Substitutions in a minibinder against a DUF2190 family protein

The binder, an 89-residue minibinder, covered a surface of loops on a DUF2190 family protein from Pseudomonadota, where aliphatic side chains lay among small polar groups and exposed backbone. All structures and binding effects described here were computed rather than measured.

Target sequence: MKNYLQKGESVTIVAPHAVASGGMVVSGLLAGVAGHDAEQGTPVEAHLQGCYALAKISAQAWTVGQPIYVNATSRLVTNVPVAGAILIGVSIEAAANPSPTGAVRLNGAIPAAAAT

Starting binder sequence: GKLEVTLKAKDGDDFYFQHMVANLRQDLGVEVTSVDDKNREVTAIITFEEFEEFMTWSEQFYKEMGLAKDWEEQKKDFEEIREKVKAAQ

Co-folded model of the target and the binder:
């Protein structure tokens, strides 16, 4: 293939905000898990596929198969479709209320943006 | 008893508001009769027991977000409603 670049399981982007390794990187409709620490304005590898334990809204119980969202403001995952949120995948484990992290399978796709 | 109440989140607290509405509908399963996203107001038909569960959830949400002082401001508005719901039971 003459136009193949890479597998696309991860992409390198300019970090839109400071992020620690394992934290959510959110840029427009792109949401992924940082592969390393990065300061705003520097390159960061964002992982778009896989299962991750992600920082979540703590006062929220999960059940398996719930849709999981993130927005650029909080960068915490939630099962509530808050304003500006991107659907990033589904929960793969139950989580207690409270709990600091939740297990998410990332959908690996460009999240659908509601056209309104 | 149940009482119809309108709960308002403070200005600029849309993130809390959206999770508050979800707690009422999904976690507590109370009847939500209206939602006004612009003014961050939700109207629900609620018992005193359900209101106490809501207050416990709300305090936990703020504390876990590191916003316990902001909860003291929001709590004041809800305490007046709490007394009305308590009297209606």

At the start, binder helix 1 met the target through Phe15, Gln18, His19 and Ala22, and helix 2 through Trp57, Gln60, Phe61, Glu64 and Met65. Both helices rested against target Ile57. Each step was made on, and compared with, the best design so far, termed the parent. Substitutions always refer to the binder.

Step 1. Ile81Val shortened a helix 3 side chain that had no steady contact with the target. It was predicted to preserve affinity, and the parent was retained. Valine also stayed clear of the target, which probably explains why losing a methyl group mattered little.

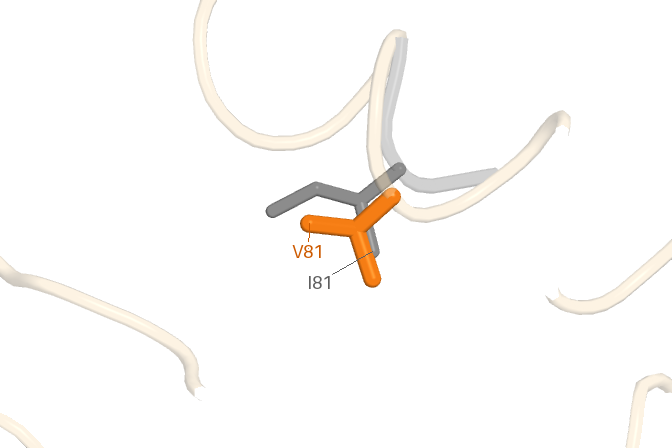
Ile81Val, with no target residue near enough to draw; close-ups show old side chains in gray, new ones in orange and target residues in blue. Throughout, dashed lines are the polar contacts of just the one model drawn; the text counts only contacts that most of the models share.

Step 2. Lys2Pro replaced a loop residue outside the interface. The computed verdict was neutral for binding, and the substitution was not kept. Proline restricts the backbone, but it added no target contact.

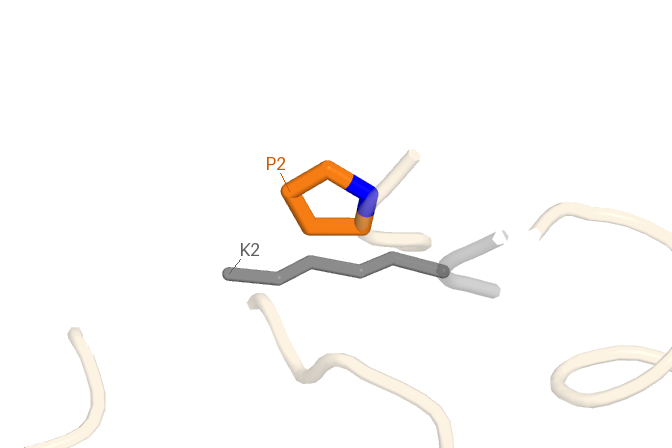
Lys2Pro, with no target residue near enough to draw.

Step 3. Glu64Ile replaced a helix 2 glutamate that hydrogen-bonded to target Ser58 and lay against both Ser58 and Pro98. On evaluation, it hurt predicted binding severely and was rejected. The variant could not be placed reliably on the target. Isoleucine has no polar side-chain atoms, so loss of the serine bond was a likely cause.

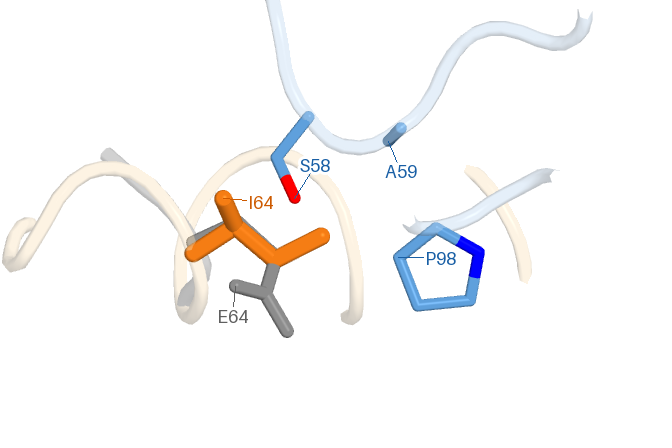
Glu64Ile, overlaid on the parent's pose, with target Ser58, Ala59 and Pro98.

Step 4. Phe15Gln + Glu49Lys + Trp57Asp + Gln60Met altered both contact helices. In helix 1, Phe15 had touched target Ile57, Ser74 and Val82. In helix 2, Trp57 had hydrogen-bonded to the backbone of target Ala59, Gln60 had rested on that alanine, and Glu49 had no steady partner. Introducing the set gave much tighter modelled binding, and the variant became the parent.

In a shifted pose, Gln15 hydrogen-bonded to target Asn71 while still touching Val82. Asp57 lay against target Ala59 and bonded to Asn97, Met60 covered target Ala59 and Pro98, and Lys49 remained free. Binder Asp27 gained contact with target Gln60 and a bond to the Ala61 backbone, and binder Glu64 gained a bond to the target Ser58 backbone. Binder His19 lost its hold on target Ile57, Thr78 and Val80. Better pairing with the loops' polar groups may explain the gain, although no single substitution could be credited.

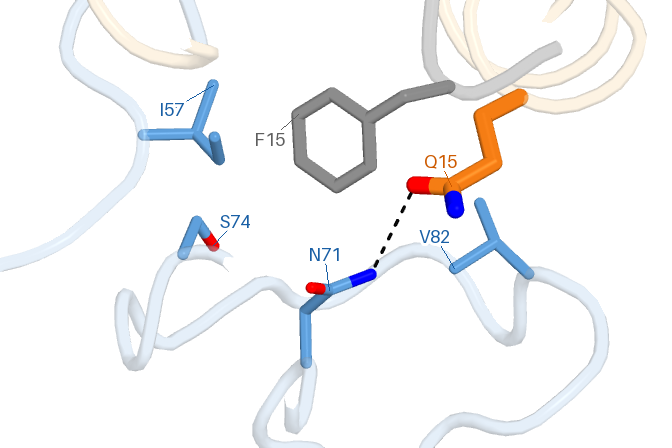
Phe15Gln with target Ile57, Asn71, Ser74 and Val82.

Step 5. Phe61Met changed a helix 2 residue that rested on target Ile57. Compared with the parent, it was predicted to reduce affinity sharply, and it was dropped. No dependable pose emerged. Although hydrophobic, the flexible, unbranched methionine may have offered the isoleucine too poorly defined a surface.

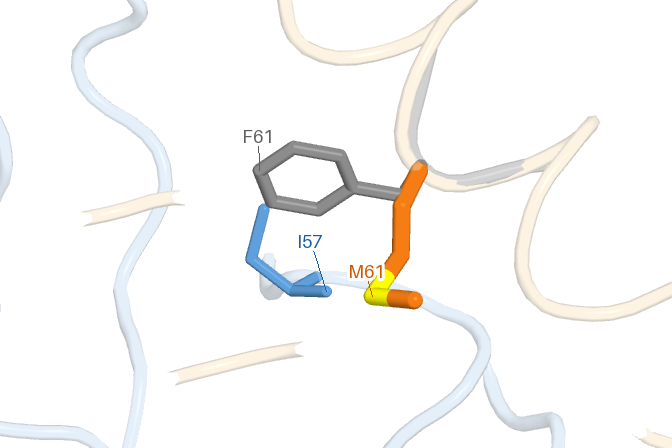
Phe61Met, overlaid on the parent's pose, with target Ile57.

Step 6. Asp27Met removed the helix 1 carboxylate that touched target Gln60 and bonded to the Ala61 backbone. The prediction classed it as strongly destabilizing for binding, so the parent stood. The variant's placement was uncertain, plausibly because methionine is a poor substitute for aspartate as a hydrogen-bond acceptor.

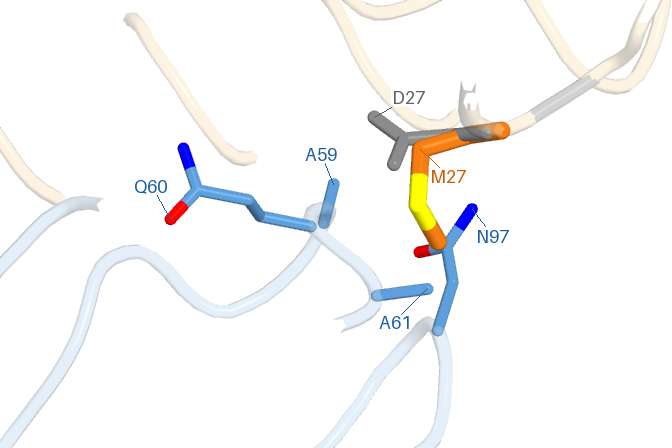
Asp27Met, overlaid on the parent's pose, with target Ala59, Gln60, Ala61 and Asn97.

Step 7. Gln15Asn + Ala22Thr + Asp27Glu + Asp57Asn made chemically modest exchanges. Gln15, Asp27 and Asp57 had bonded to target Asn71, Ala61 and Asn97, respectively, while Ala22 had grazed target Val80. When evaluated, the set greatly harmed computed binding and was discarded. New contacts could not be assigned. Hydrogen bonds depend on reach and orientation, so even similar side chains may have disrupted them, but the individual effects were not separated.

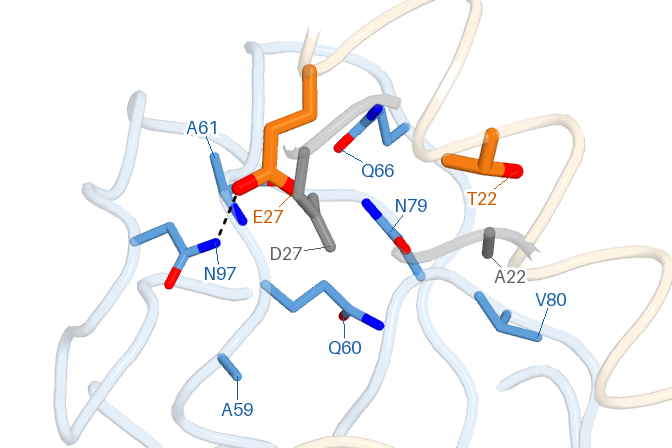
Asp27Glu and Ala22Thr with target Ala59, Gln60, Ala61, Gln66, Asn79, Val80 and Asn97.

Step 8. Asn23Arg lengthened a helix 1 residue that only brushed target Ala59 and Asn97. With arginine introduced, much looser binding was predicted, and the parent was kept. There was no trustworthy pose. The parent's faint contacts did not explain the loss, though arginine may have crowded the interface.

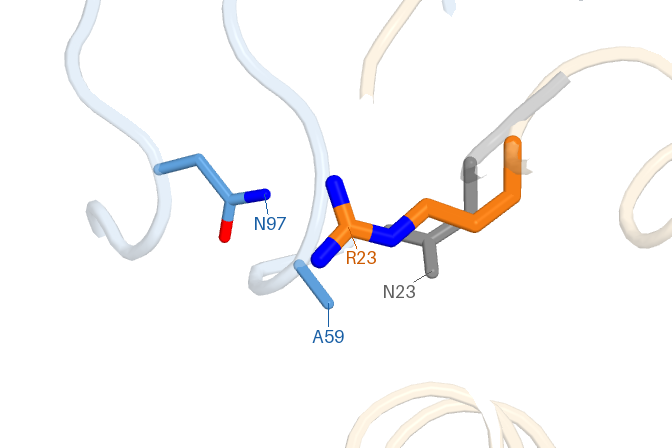
Asn23Arg with target Ala59 and Asn97.

Step 9. His19Lys + Ala22Met + Asn23Leu + Glu64His combined changes in helices 1 and 2. His19 had lightly touched target Ile57 and Ala59, Ala22 target Val80, and Asn23 target Ala59 and Asn97. Glu64 had bonded to the side chain and backbone of target Ser58 and lain against Leu76. Relative to the parent, affinity was predicted to fall steeply, and the set was rejected. The complex could not be modelled with confidence. Loss of the glutamate could have sufficed, as in step 3, but added bulk at position 22 may also have contributed.

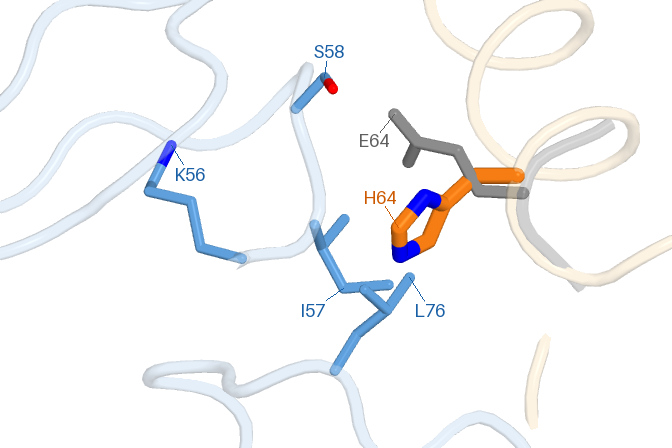
Glu64His, overlaid on the parent's pose, with target Lys56, Ile57, Ser58 and Leu76.

Step 10. Gln18Leu replaced a helix 1 amide that lay on target Val82 and bonded to the Ala83 backbone. The modelled effect on binding was highly destabilizing, and the substitution was set aside. No reliable arrangement was found. Leucine could in principle pack against valine, which suggests that the missing hydrogen bond mattered more.

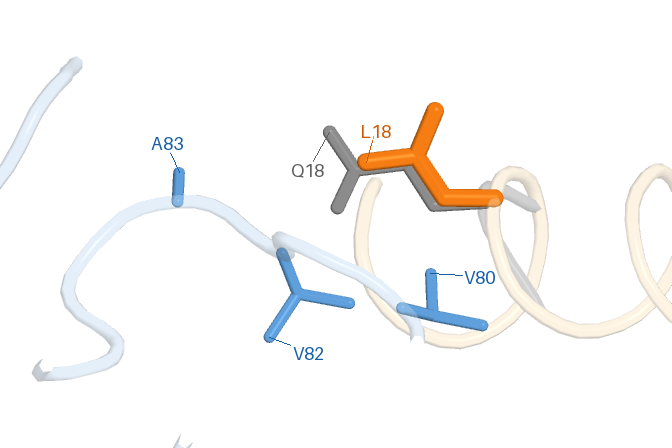
Gln18Leu, overlaid on the parent's pose, with target Val80, Val82 and Ala83.

Step 11. Glu64Lys reversed the charge of the residue that held target Ser58 and touched Leu76. Evaluation showed that it hurt predicted binding badly, and it was not adopted. Its pose was unresolved. The lysine side chain cannot accept hydrogen bonds from the serine, and nearby target Lys56 may have repelled it.

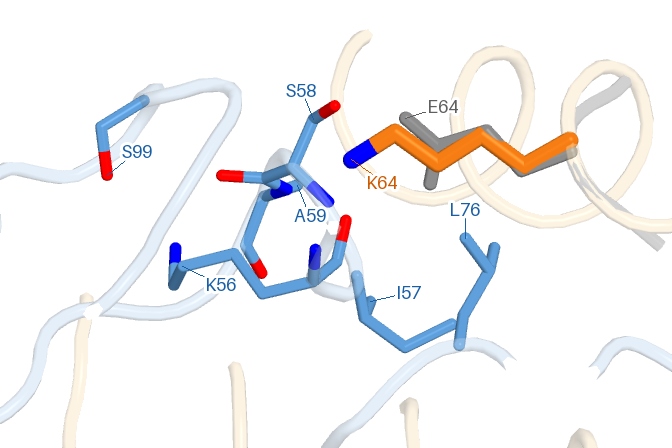
Glu64Lys, overlaid on the parent's pose, with target Lys56, Ile57, Ser58, Ala59, Leu76 and Ser99.

Step 12. Gln15Phe + Phe61Gln + Glu64Tyr changed, respectively, the partners of target Asn71 and Val82, of Ile57, and of Ser58 and Leu76. Once these were introduced, expected binding was far looser, and the parent remained. The variant had no convincing placement. Aromatic rings at two hydrogen-bonding positions and an amide at a hydrophobic one probably mismatched the surface, though their shares were unknown.

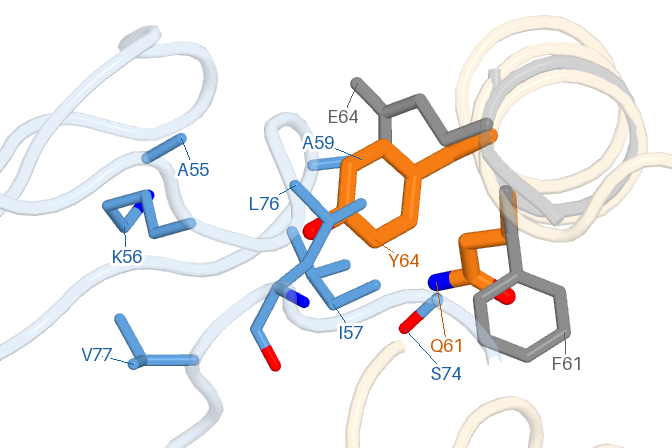
Glu64Tyr and Phe61Gln, overlaid on the parent's pose, with target Ala55, Lys56, Ile57, Ala59, Ser74, Leu76 and Val77.

Step 13. Gln15Phe + Asp27Tyr + Asp57Glu enlarged the residues that bonded to target Asn71, Ala61 and Asn97, respectively. Against the parent, the set was predicted to reduce affinity greatly and was dropped. No bound position was established. Larger side chains may not have fitted the polar contacts formed in step 4, even though Phe15 had been accommodated in the starting pose.

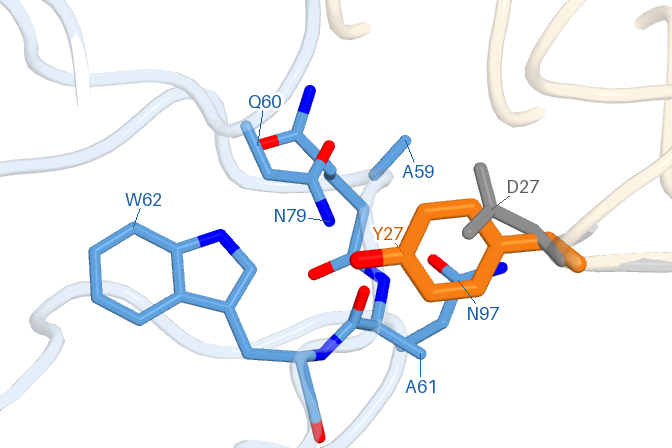
Asp27Tyr, overlaid on the parent's pose, with target Ala59, Gln60, Ala61, Trp62, Asn79 and Asn97.

Step 14. Glu53Lys reversed the charge of a helix 2 residue with no lasting target contact. The computed verdict was stabilizing for binding, and this variant became the parent. Lys53 hydrogen-bonded to target Asn97, binder Asp27 gained a bond to the same asparagine, and binder Ala22 settled against target Val80. Lysine probably supplied a donor that complemented the accepting carboxylates of binder Asp27 and Asp57, and it may also have offset their negative charge.

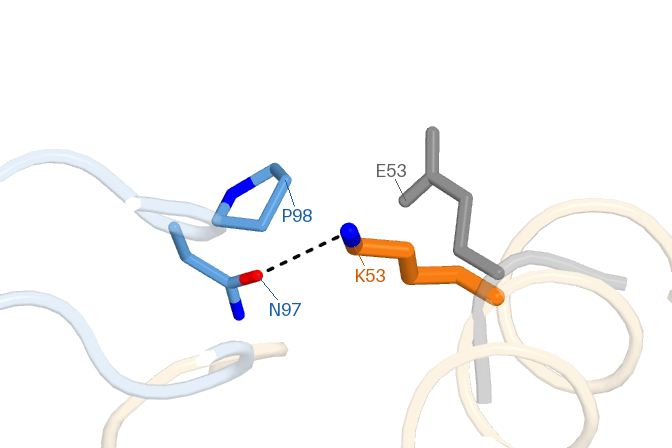
Glu53Lys with target Asn97 and Pro98.

Step 15. Leu67Met exchanged a helix 3 residue that did not engage the target. When evaluated, it neither helped nor hurt predicted binding and was not carried forward. Methionine likewise made no steady contact, consistent with a tolerated hydrophobic exchange outside the interface.

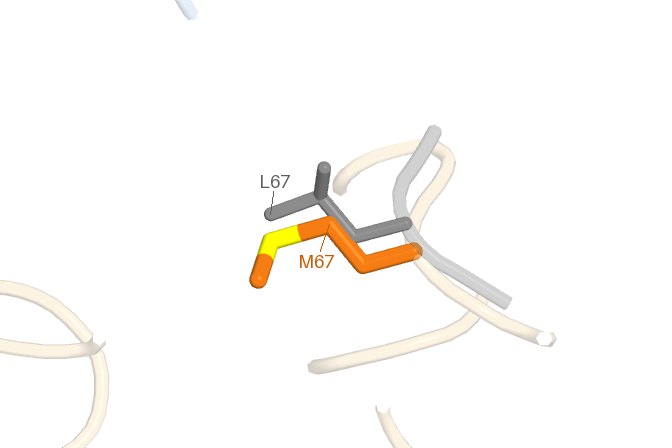
Leu67Met, with no target residue near enough to draw.

Step 16. Lys2Pro + Tyr16Leu + Phe61Leu altered a loop, helix 1 and helix 2. Of the old residues, only Phe61 had steadily touched the target, at Ile57. Introducing the set led to tighter modelled binding, and it became the parent.

Leu61 kept the contact with target Ile57, while Pro2 and Leu16 made none. Binder Gln15 gained a bond to the target Ala83 backbone, His19 reached target Val82, and Gln26 bonded to target Asn79. Binder Met60 and Met65 lost contact with target Ala59 and Ser74, respectively. Branched leucine may have preserved packing that methionine could not, while the smaller residues at 16 and 61 may have let helix 1 settle differently. Lys2Pro alone had appeared neutral on an earlier parent, but neither leucine was tested separately.

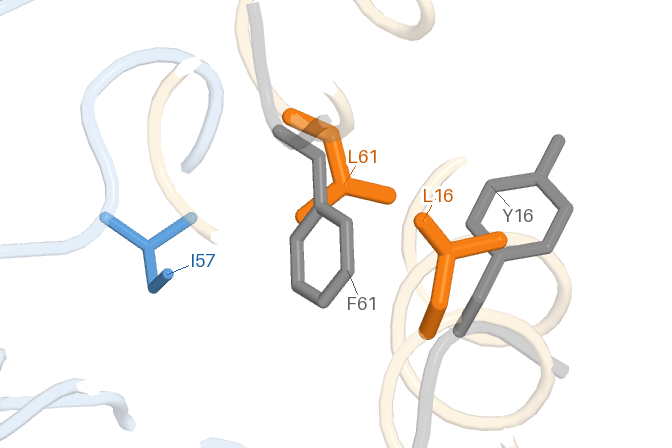
Phe61Leu and Tyr16Leu with target Ile57.

Step 17. Asp27Ser shortened the residue that touched target Gln60 and bonded to Asn97 and the Ala61 backbone. Compared with the parent, it was predicted to reduce affinity and was rejected. Ser27 kept only the Asn97 bond, and the bonds from binder Gln26 to target Asn79 and from binder Lys53 to target Asn97 disappeared. A small, neutral hydroxyl apparently replaced only part of the carboxylate's role.

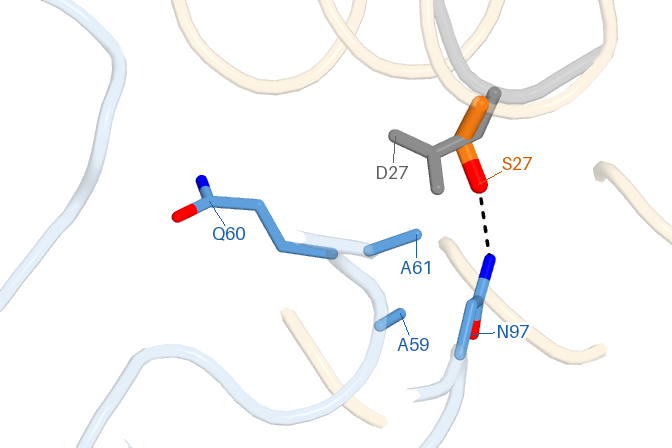
Asp27Ser with target Ala59, Gln60, Ala61 and Asn97.

The best design overall came from step 16 and carried Lys2Pro + Phe15Gln + Tyr16Leu + Glu49Lys + Glu53Lys + Trp57Asp + Gln60Met + Phe61Leu. Its predicted binding was far better than that of the starting design, and its interface was modelled with confidence.

Final binder sequence: GPLEVTLKAKDGDDQLFQHMVANLRQDLGVEVTSVDDKNREVTAIITFKEFEKFMTDSEMLYKEMGLAKDWEEQKKDFEEIREKVKAAQ

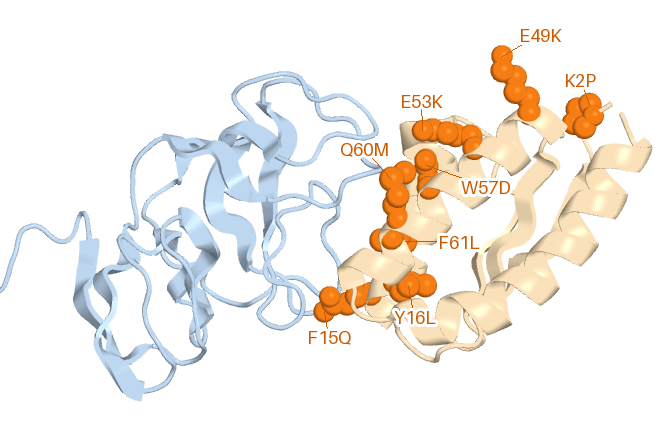
The whole final complex, with the target in pale blue, the binder in pale orange and side chains that differ from the start as orange spheres.

The predictions favored a binder that combined hydrogen bonds to the target's loops with packing by moderately sized side chains. On helix 1, they favored glutamines at 15 and 18 against target Val82 and the Ala83 backbone, with Gln15 also reaching target Asn71, and aspartate at 27 between target Ala61 and Asn97. In the final model, binder His19 lay against target Ile57, Val80 and Val82 and bonded to Thr78, a small Ala22 met target Val80, and Gln26 bonded to target Asn79.

On helix 2, they favored lysine at 53 and aspartate at 57 around target Asn97, methionine at 60 over target Pro98, leucine or phenylalanine at 61 on target Ile57, and glutamate at 64 on target Ser58. Single substitutions argued against hydrophobic residues at 18, 27 and 64, and also against serine at 27, lysine at 64, arginine at 23 and methionine at 61. The preferences at 15, 57 and 60 rested on combined substitutions and were less certain.